User: The target is a dehydratase from an unclassified Nocardioides.

Target sequence: MIAADLAPGAVLSLECPTITRTALALYAGASGDHNPVHIDIDACRAVGIDDVFAHGMLSMAYLGRLLTDSFPQQSVRSFEVRFTAITPVNASPTCHATVTDVEDGHAHLDLSVQLPDGTETLRGRAVVSLP

Starting minibinder: EKLRFEFYAPPDPDGSAFSLLDLLVKFMRKLLKSGNPSPSPFSFFLDVTVSLTYEGGNRFSIVVDPAPDFDFDDFDDDDDD

Folding the sequences together gives this model.
Amino acid sequence: MIAADLAPGAVLSLECPTITRTALALYAGASGDHNPVHIDIDACRAVGIDDVFAHGMLSMAYLGRLLTDSFPQQSVRSFEVRFTAITPVNASPTCHATVTDVEDGHAHLDLSVQLPDGTETLRGRAVVSLP
Amino acid sequence: EKLRFEFYAPPDPDGSAFSLLDLLVKFMRKLLKSGNPSPSPFSFFLDVTVSLTYEGGNRFSIVVDPAPDFDFDDFDDDDDD
Repeated sequence: MIAADLAPGAVLSLECPTITRTALALYAGASGDHNPVHIDIDACRAVGIDDVFAHGMLSMAYLGRLLTDSFPQQSVRSFEVRFTAITPVNASPTCHATVTDVEDGHAHLDLSVQLPDGTETLRGRAVVSLP
Repeated sequence: EKLRFEFYAPPDPDGSAFSLLDLLVKFMRKLLKSGNPSPSPFSFFLDVTVSLTYEGGNRFSIVVDPAPDFDFDDFDDDDDD
């Protein structure tokens, strides 16, 4: 935990592992989300999509990991995301949390997930309580 | 239009807090079991919002707000009549 060093403008980041086809298969099993667009390239191509793509909730889970690596889990008061682009298979996204304000014992964070080419796939916010 | 799910997540017996990642997995399982013919709960791209909020007393809520009127129709608005 690094809460004692937080100030507006501070950036926390997490480089996600490459999201391989194997990773998507394992996540489908763990989450129960068996939508074929995440698993079966033939199903994708049948509806005009070139390849499988990652579950949006997998990227939210990585943002969740950034938060719990940085703050006590019980300190997370809110965690909101909006999905803004698909994450292709074999992408290597990076999660960011930027402190925008520290007020009244709480840190306010802007969140994002970006692909190496700069495409933003998630945008969000979190509020965490500080000791 | 918005879907809201509530979770009671007491600490584990060793006093550790409820895992955020486990909560998201439980949310997905609950959404899939809801039986609602949601207009594609797996189409979480383009303007869908998922909000997790601590409600006090070991309770959490998750709200899903599907993007209105883009690629993702409401049940009641599927053409131009």

Every structure and binding outcome here is computed, not measured. Is L52Q in the binder a good idea or a bad idea?

Reply: A bad idea; predicted binding drops sharply. L52, on the binder's second strand, pairs its backbone with target F79 and rests against that residue. With glutamine, the binder has no reliable predicted placement at all. A polar amide probably suits this greasy spot poorly. The starting design remains the current lead.

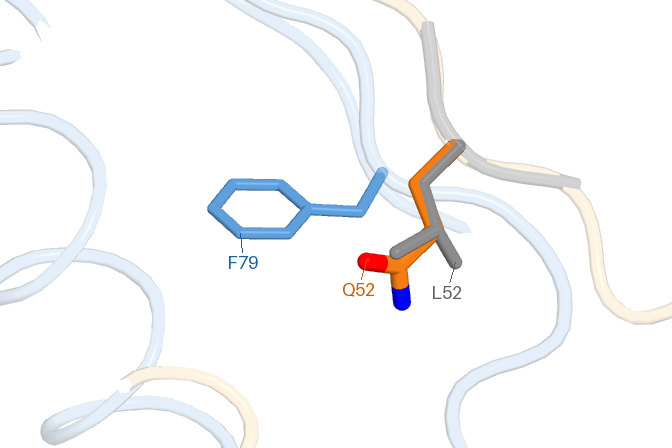
Binder substitution L52Q beside target F79, with the old side chain gray, the new one orange and the target in blue. In every panel, a dashed line is a polar contact in that particular model; a bond that most other predictions lack is treated as absent in the text.

User: Assess whether M28H is likely to gain or lose affinity.

Reply: It is predicted to gain affinity, and becomes the current lead. On the binder's helix, M28 lies against target D33 and M57. Histidine keeps those neighbours, reaches target Y27, S31 and H55, and hydrogen bonds to Y27 and D33. Its ring offers both a flat face and polar nitrogens, which seems to suit this partly polar pocket. Binder loops also pick up target N35, V37 and Q73, while contacts with target A61 and F83 loosen.

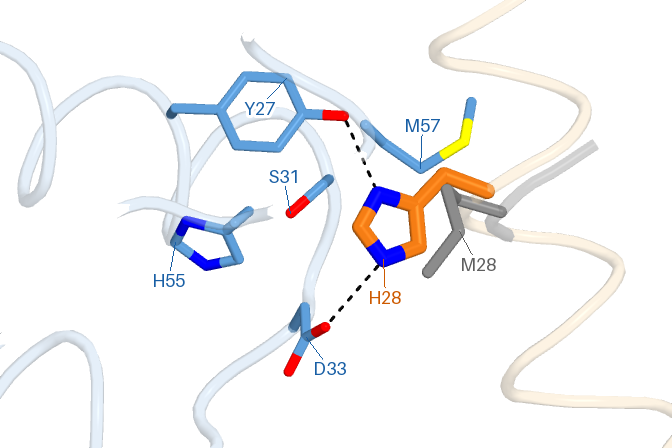
M28H among target Y27, S31, D33, H55 and M57.

User: Is T49I an upgrade over the current lead?

Reply: No, it's a predicted downgrade, so threonine stays. On the second strand, T49 touches target E80, and isoleucine reaches target R82 as well. Elsewhere, though, binder R29 and P41 lose hydrogen bonds to target G29 and N35, and binder F42 leaves target V37. A purely hydrophobic side chain may be a poor partner for these charged neighbours, even when it covers more of them.

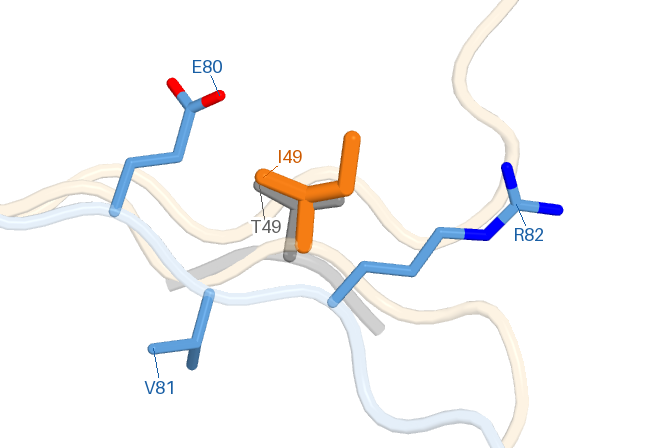
T49I opposite target E80, V81 and R82.

User: Does L21F+L32M reduce binding to the target?

Reply: No, it increases predicted binding, and both helix substitutions join the current lead. L21 only grazes target A61, whereas phenylalanine settles against target L58, A61, Y62 and R65. M32 covers target G32 and D33 just as leucine does. Nearby, binder L20 gains target L67 and moves its backbone hydrogen bond from target Q73 to T68, while binder A9 bonds to Q73. The larger ring plausibly fills unused space, although this trial cannot separate the two substitutions.

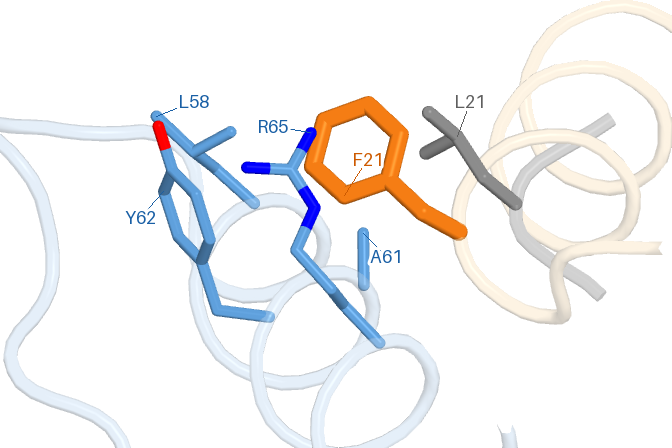
L21F with target L58, A61, Y62 and R65.

User: How would you characterise the impact of S19T+F60Y on the bound state?

Reply: Its predicted stability is essentially unaltered, so neither is kept. Binder loop position 19 skims target T68 as either serine or threonine. On the third strand, F60 hardly reaches target Q73 and V76, while tyrosine lies against Q73 and hydrogen bonds to it. Such bonds may do little more than replace those made with water.

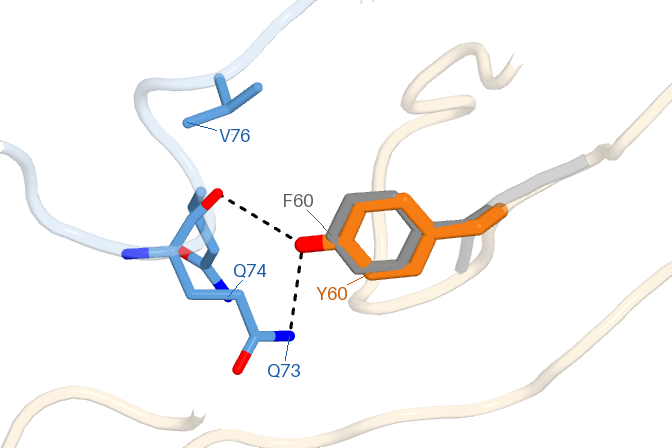
F60Y near target Q73, Q74 and V76.

User: Is V25T+S43D harmful or helpful?

Reply: Neither, according to the prediction, and the current lead stands. V25 on the helix touches target A30, and the similarly shaped threonine adds target Y27. In a binder loop, S43 has no lasting partner, and aspartate merely brushes target H38. Binder F60 also meets target Q73, but these additions seem too marginal to matter.

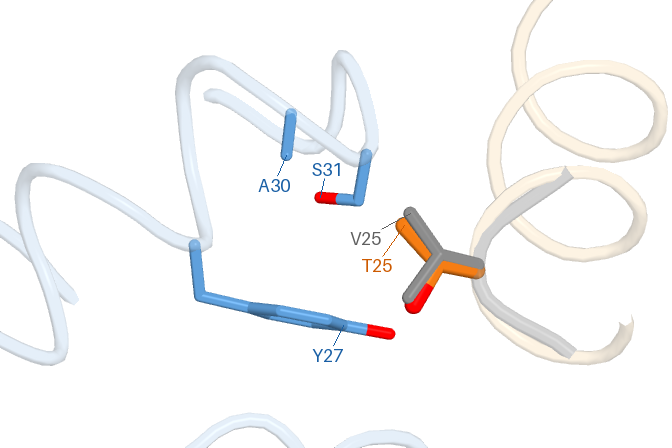
V25T beside target Y27, A30 and S31.

User: F27I+F45S: good idea or bad idea for binding?

Reply: Bad idea; modelled binding drops, and the pair is discarded. Binder F27, on the helix, leans on target M57, and binder F45, in a loop, covers target M57 and F83. Isoleucine makes no consistent contact, and serine scarcely reaches F83. Contacts with target Q73 and Q74 go too. Stripping aromatic cover from a hydrophobic patch is a likely cause, though either substitution could be responsible.

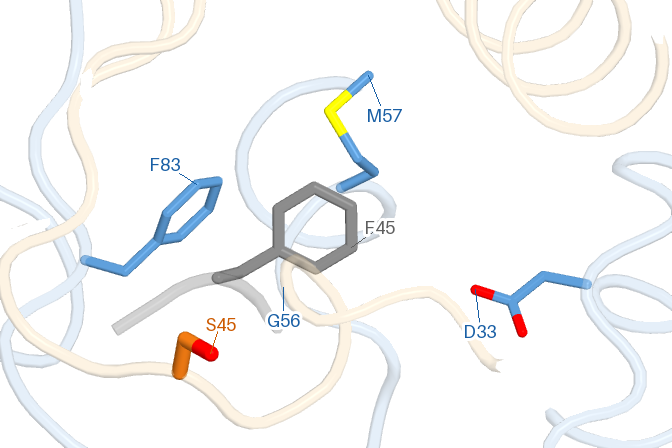
F45S with target D33, G56, M57 and F83.

User: Is H28R+F42V likely to gain or lose affinity?

Reply: It is expected to lose a great deal, so the current lead is unchanged. Arginine at helix position 28 forms a salt bridge with target D33 and still touches S31, but gives up histidine's contacts with target Y27, H55 and M57. Binder loop position 42 has no stable partner before or after. That points toward H28R, without isolating it: a long, flexible cation seems a poor stand-in for a compact ring.

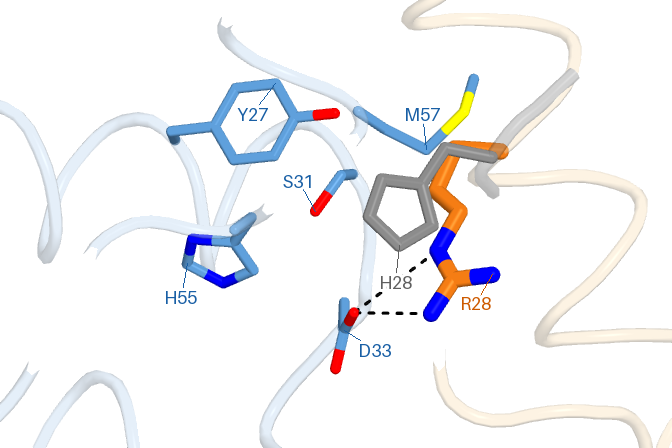
H28R among target Y27, S31, D33, H55 and M57.

User: Is F45A+F60Y an upgrade for binding?

Reply: No, it's a sideways move in the prediction, and is not carried forward. Alanine removes the binder loop's F45 contacts with target M57 and F83, while Y60 on the third strand hydrogen bonds to the backbone of target Q73. Binder F42 moves onto target M57, which may make up for the missing ring.

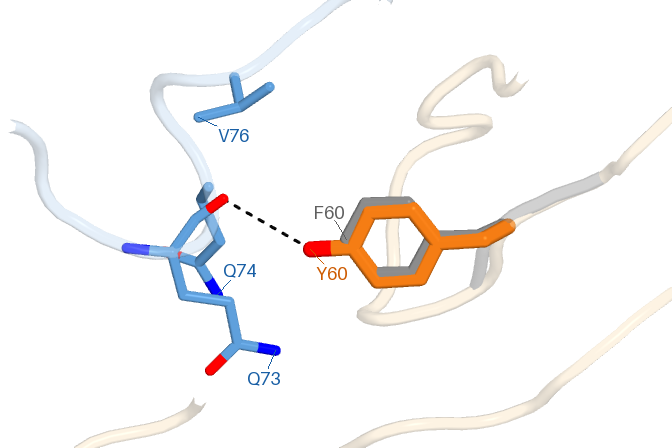
F60Y beside target Q73, Q74 and V76.

User: Does F42V+L46P reduce binding?

Reply: No, computed binding increases, and this becomes the current lead. The substituted loop residues themselves touch little. Position 42 goes from no regular contact to grazing target I86, and position 46 trades target A85 and T84 for a faint touch on F83.

Around them, the loop rearranges. Binder S38 hydrogen bonds to target D33, and binder P39 settles on target M57 and F83. Meanwhile, binder D47 and V48 lose their backbone bonds to target F83, and D47 its salt bridge to target R82. Proline restricts the backbone and might favor this new path, but neither substitution can be credited alone.

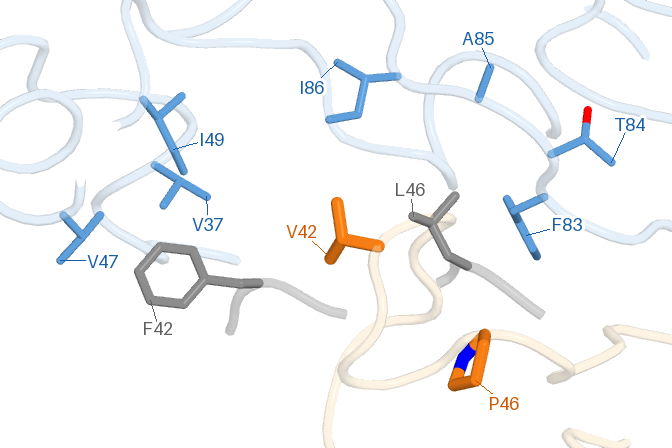
F42V+L46P with target residues including V37, F83, T84, A85 and I86.

User: What impact does D81Q have on the bound state?

Reply: The modelled complex is about as stable as before, and D81 stays. This is the end of the binder's acidic tail, where neither residue holds on to the target. Binder R29 gains a backbone hydrogen bond with target S31, to no evident benefit.

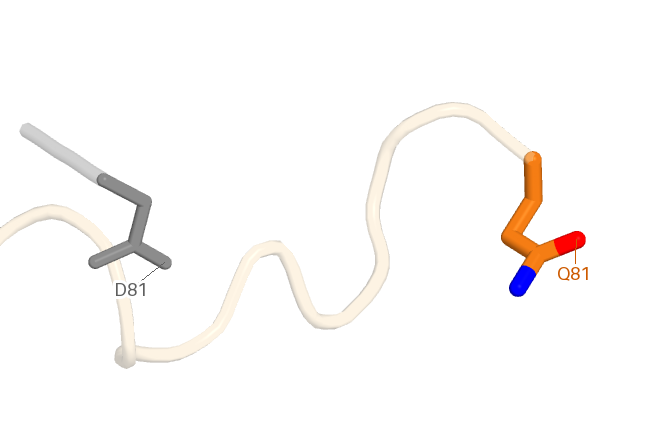
D81Q, shown with the old binder laid onto the new pose and no target residue close enough to draw.

User: Is S51M harmful or helpful?

Reply: Apparently neither; predicted binding is level, so serine remains. Both residues lie against target E80 from the second strand, and the longer methionine finds no new partner. The salt bridge between binder D47 and target R82 returns without changing the outcome.

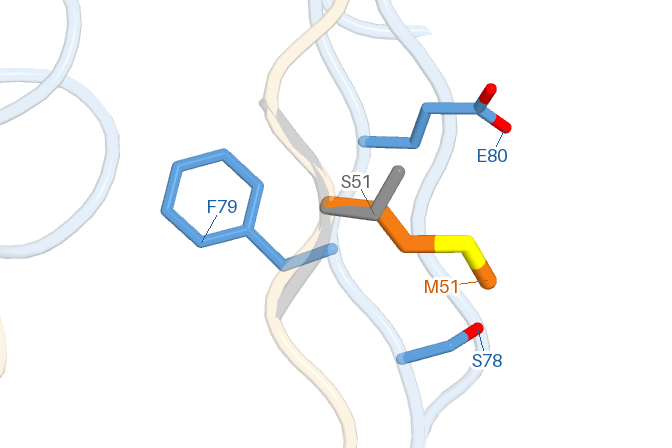
S51M opposite target S78, F79 and E80.

User: V25T on its own: good idea or bad idea?

Reply: Neither, really. Predicted binding holds steady, and valine stays. Threonine again keeps the helix's contact with target A30 and adds target Y27. This site seems to accept a small branched side chain with or without a hydroxyl.

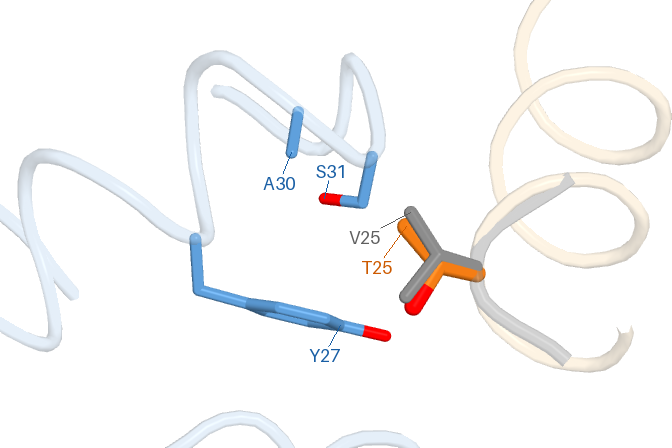
V25T near target Y27, A30 and S31.

User: Assess whether F27L is likely to gain or lose affinity.

Reply: A large loss is predicted, so F27 is retained. Leucine still touches target M57 from the helix, and that contact alone doesn't explain the drop. Elsewhere, binder S38 loses its hydrogen bond to target D33, and binder P11 and F18 leave target Q73 and T68, while binder P46 and V48 engage target T84 and F83. The aromatic ring may help hold the binder in shape, which would also fit the earlier loss with F27I+F45S.

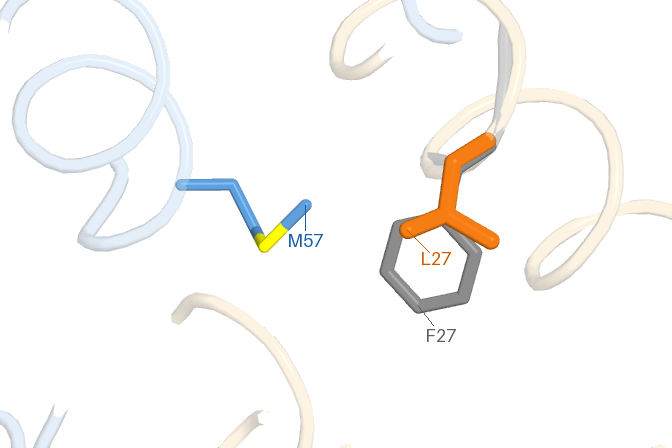
F27L beside target M57.

User: Is L52M an upgrade over the current lead?

Reply: No, it's predicted to be a sideways move, and leucine stays. Methionine preserves both the strand's backbone pairing and its side-chain contact with target F79. Set beside L52Q, this suggests that the position needs hydrophobic character more than leucine's exact shape.

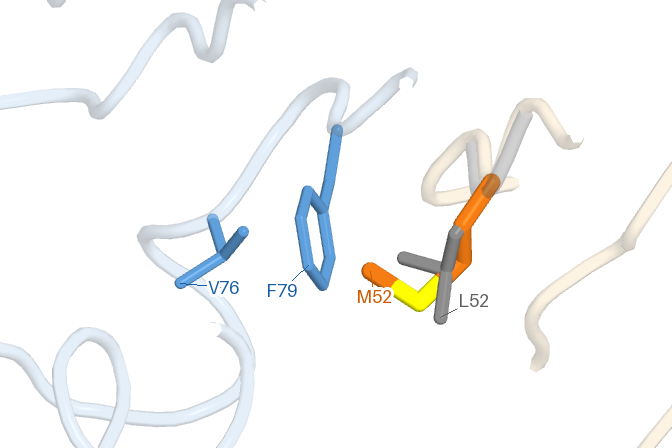
L52M with target V76 and F79.

User: Does S43D+D81Q reduce binding to the target?

Reply: No, computed binding holds, and the current lead carries on as it is. Neither the binder's loop position 43 nor its tail position 81 has a persistent target contact before or after, so the altered charges are probably too remote to count.

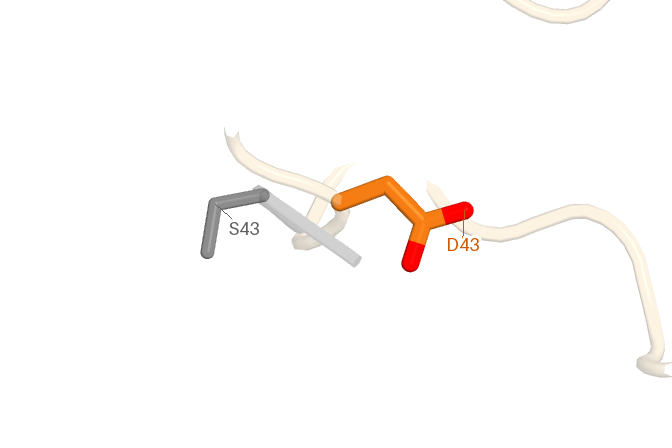
S43D, with no target residue near enough to be drawn.

User: How would you characterise the impact of S43D+F45A on the bound state?

Reply: Its predicted stability is about the same, and neither substitution is adopted. In the current lead's rearranged loop, S43 and F45 are both already free of the target, as are their replacements. With binder P39 covering target M57 and F83, the ring at position 45 appears dispensable.

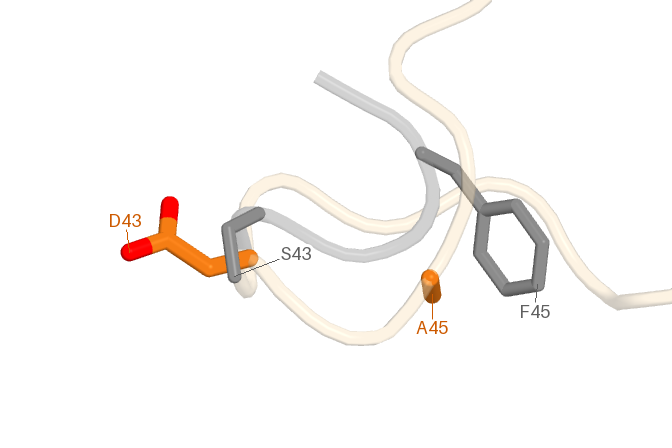
S43D+F45A, with no target residue within drawing range.

User: Is F18L+L24A harmful or helpful?

Reply: Harmful, by the prediction, so both are dropped. Binder F18, in the loop before the helix, rests on target T68 and Q73, which leucine only brushes. On the helix, L24 spans target M57, M60, A61 and F79, whereas alanine reaches just A61. Binder L20 also leaves target F79, and binder P11 and N58 leave target Q73, with N58 bonding to Q74 instead. A gap in the hydrophobic centre is a plausible cause, but each substitution's share is unknown.

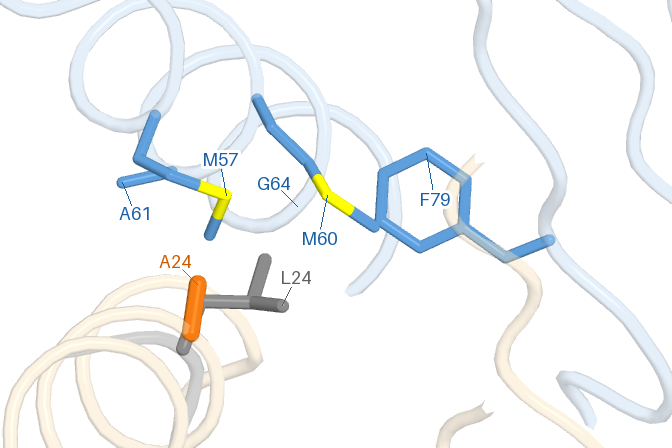
L24A facing target M57, M60, A61, G64 and F79.

User: Which design comes out best overall?

Reply: The one carrying L21F+H28 in the middle of its helix, with the full set of substitutions being L21F+M28H+L32M+F42V+L46P. It is predicted to bind far better than the start, and its interface is modelled with confidence.

Final sequence: EKLRFEFYAPPDPDGSAFSLFDLLVKFHRKLMKSGNPSPSPVSFFPDVTVSLTYEGGNRFSIVVDPAPDFDFDDFDDDDDD

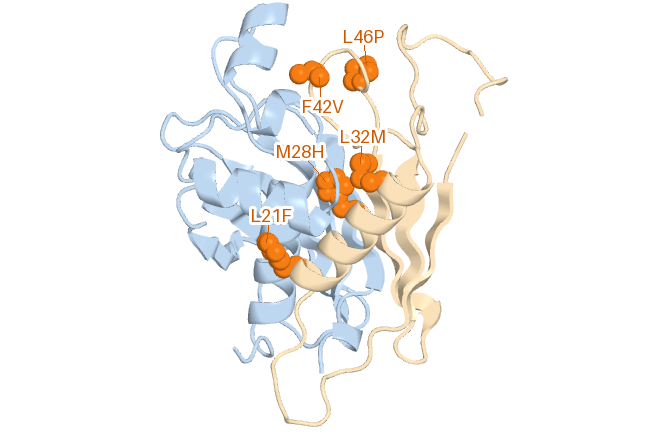
The whole final complex, with the target pale blue, the binder pale orange and side chains that differ from the start as orange spheres.

User: What does this target want from a binder?

Reply: The predictions favor a helix laying substantial hydrophobic side chains, here L20, F21 and L24, across the target's M57 to T68 helix and F79. They prefer phenylalanine at binder position 27, beside target M57, and histidine at 28, where it can both pack and hydrogen bond to target Y27 and D33.

Alongside, they favor a strand whose V50, L52 and Y54 pair with the backbone of target V81, F79 and R77, with leucine or methionine at 52. The best design also brings loop residues P39 and P41 onto target F83, and S38 to target D33.

They argue against glutamine at binder position 52, isoleucine at 49 and aliphatic replacements for F27. Arginine at 28 and smaller residues at 18 and 24 also look unfavorable, though only paired substitutions support that. The changes tried at binder positions 19, 25, 43, 51, 60 and 81 leave predicted binding about level, even where they add contacts.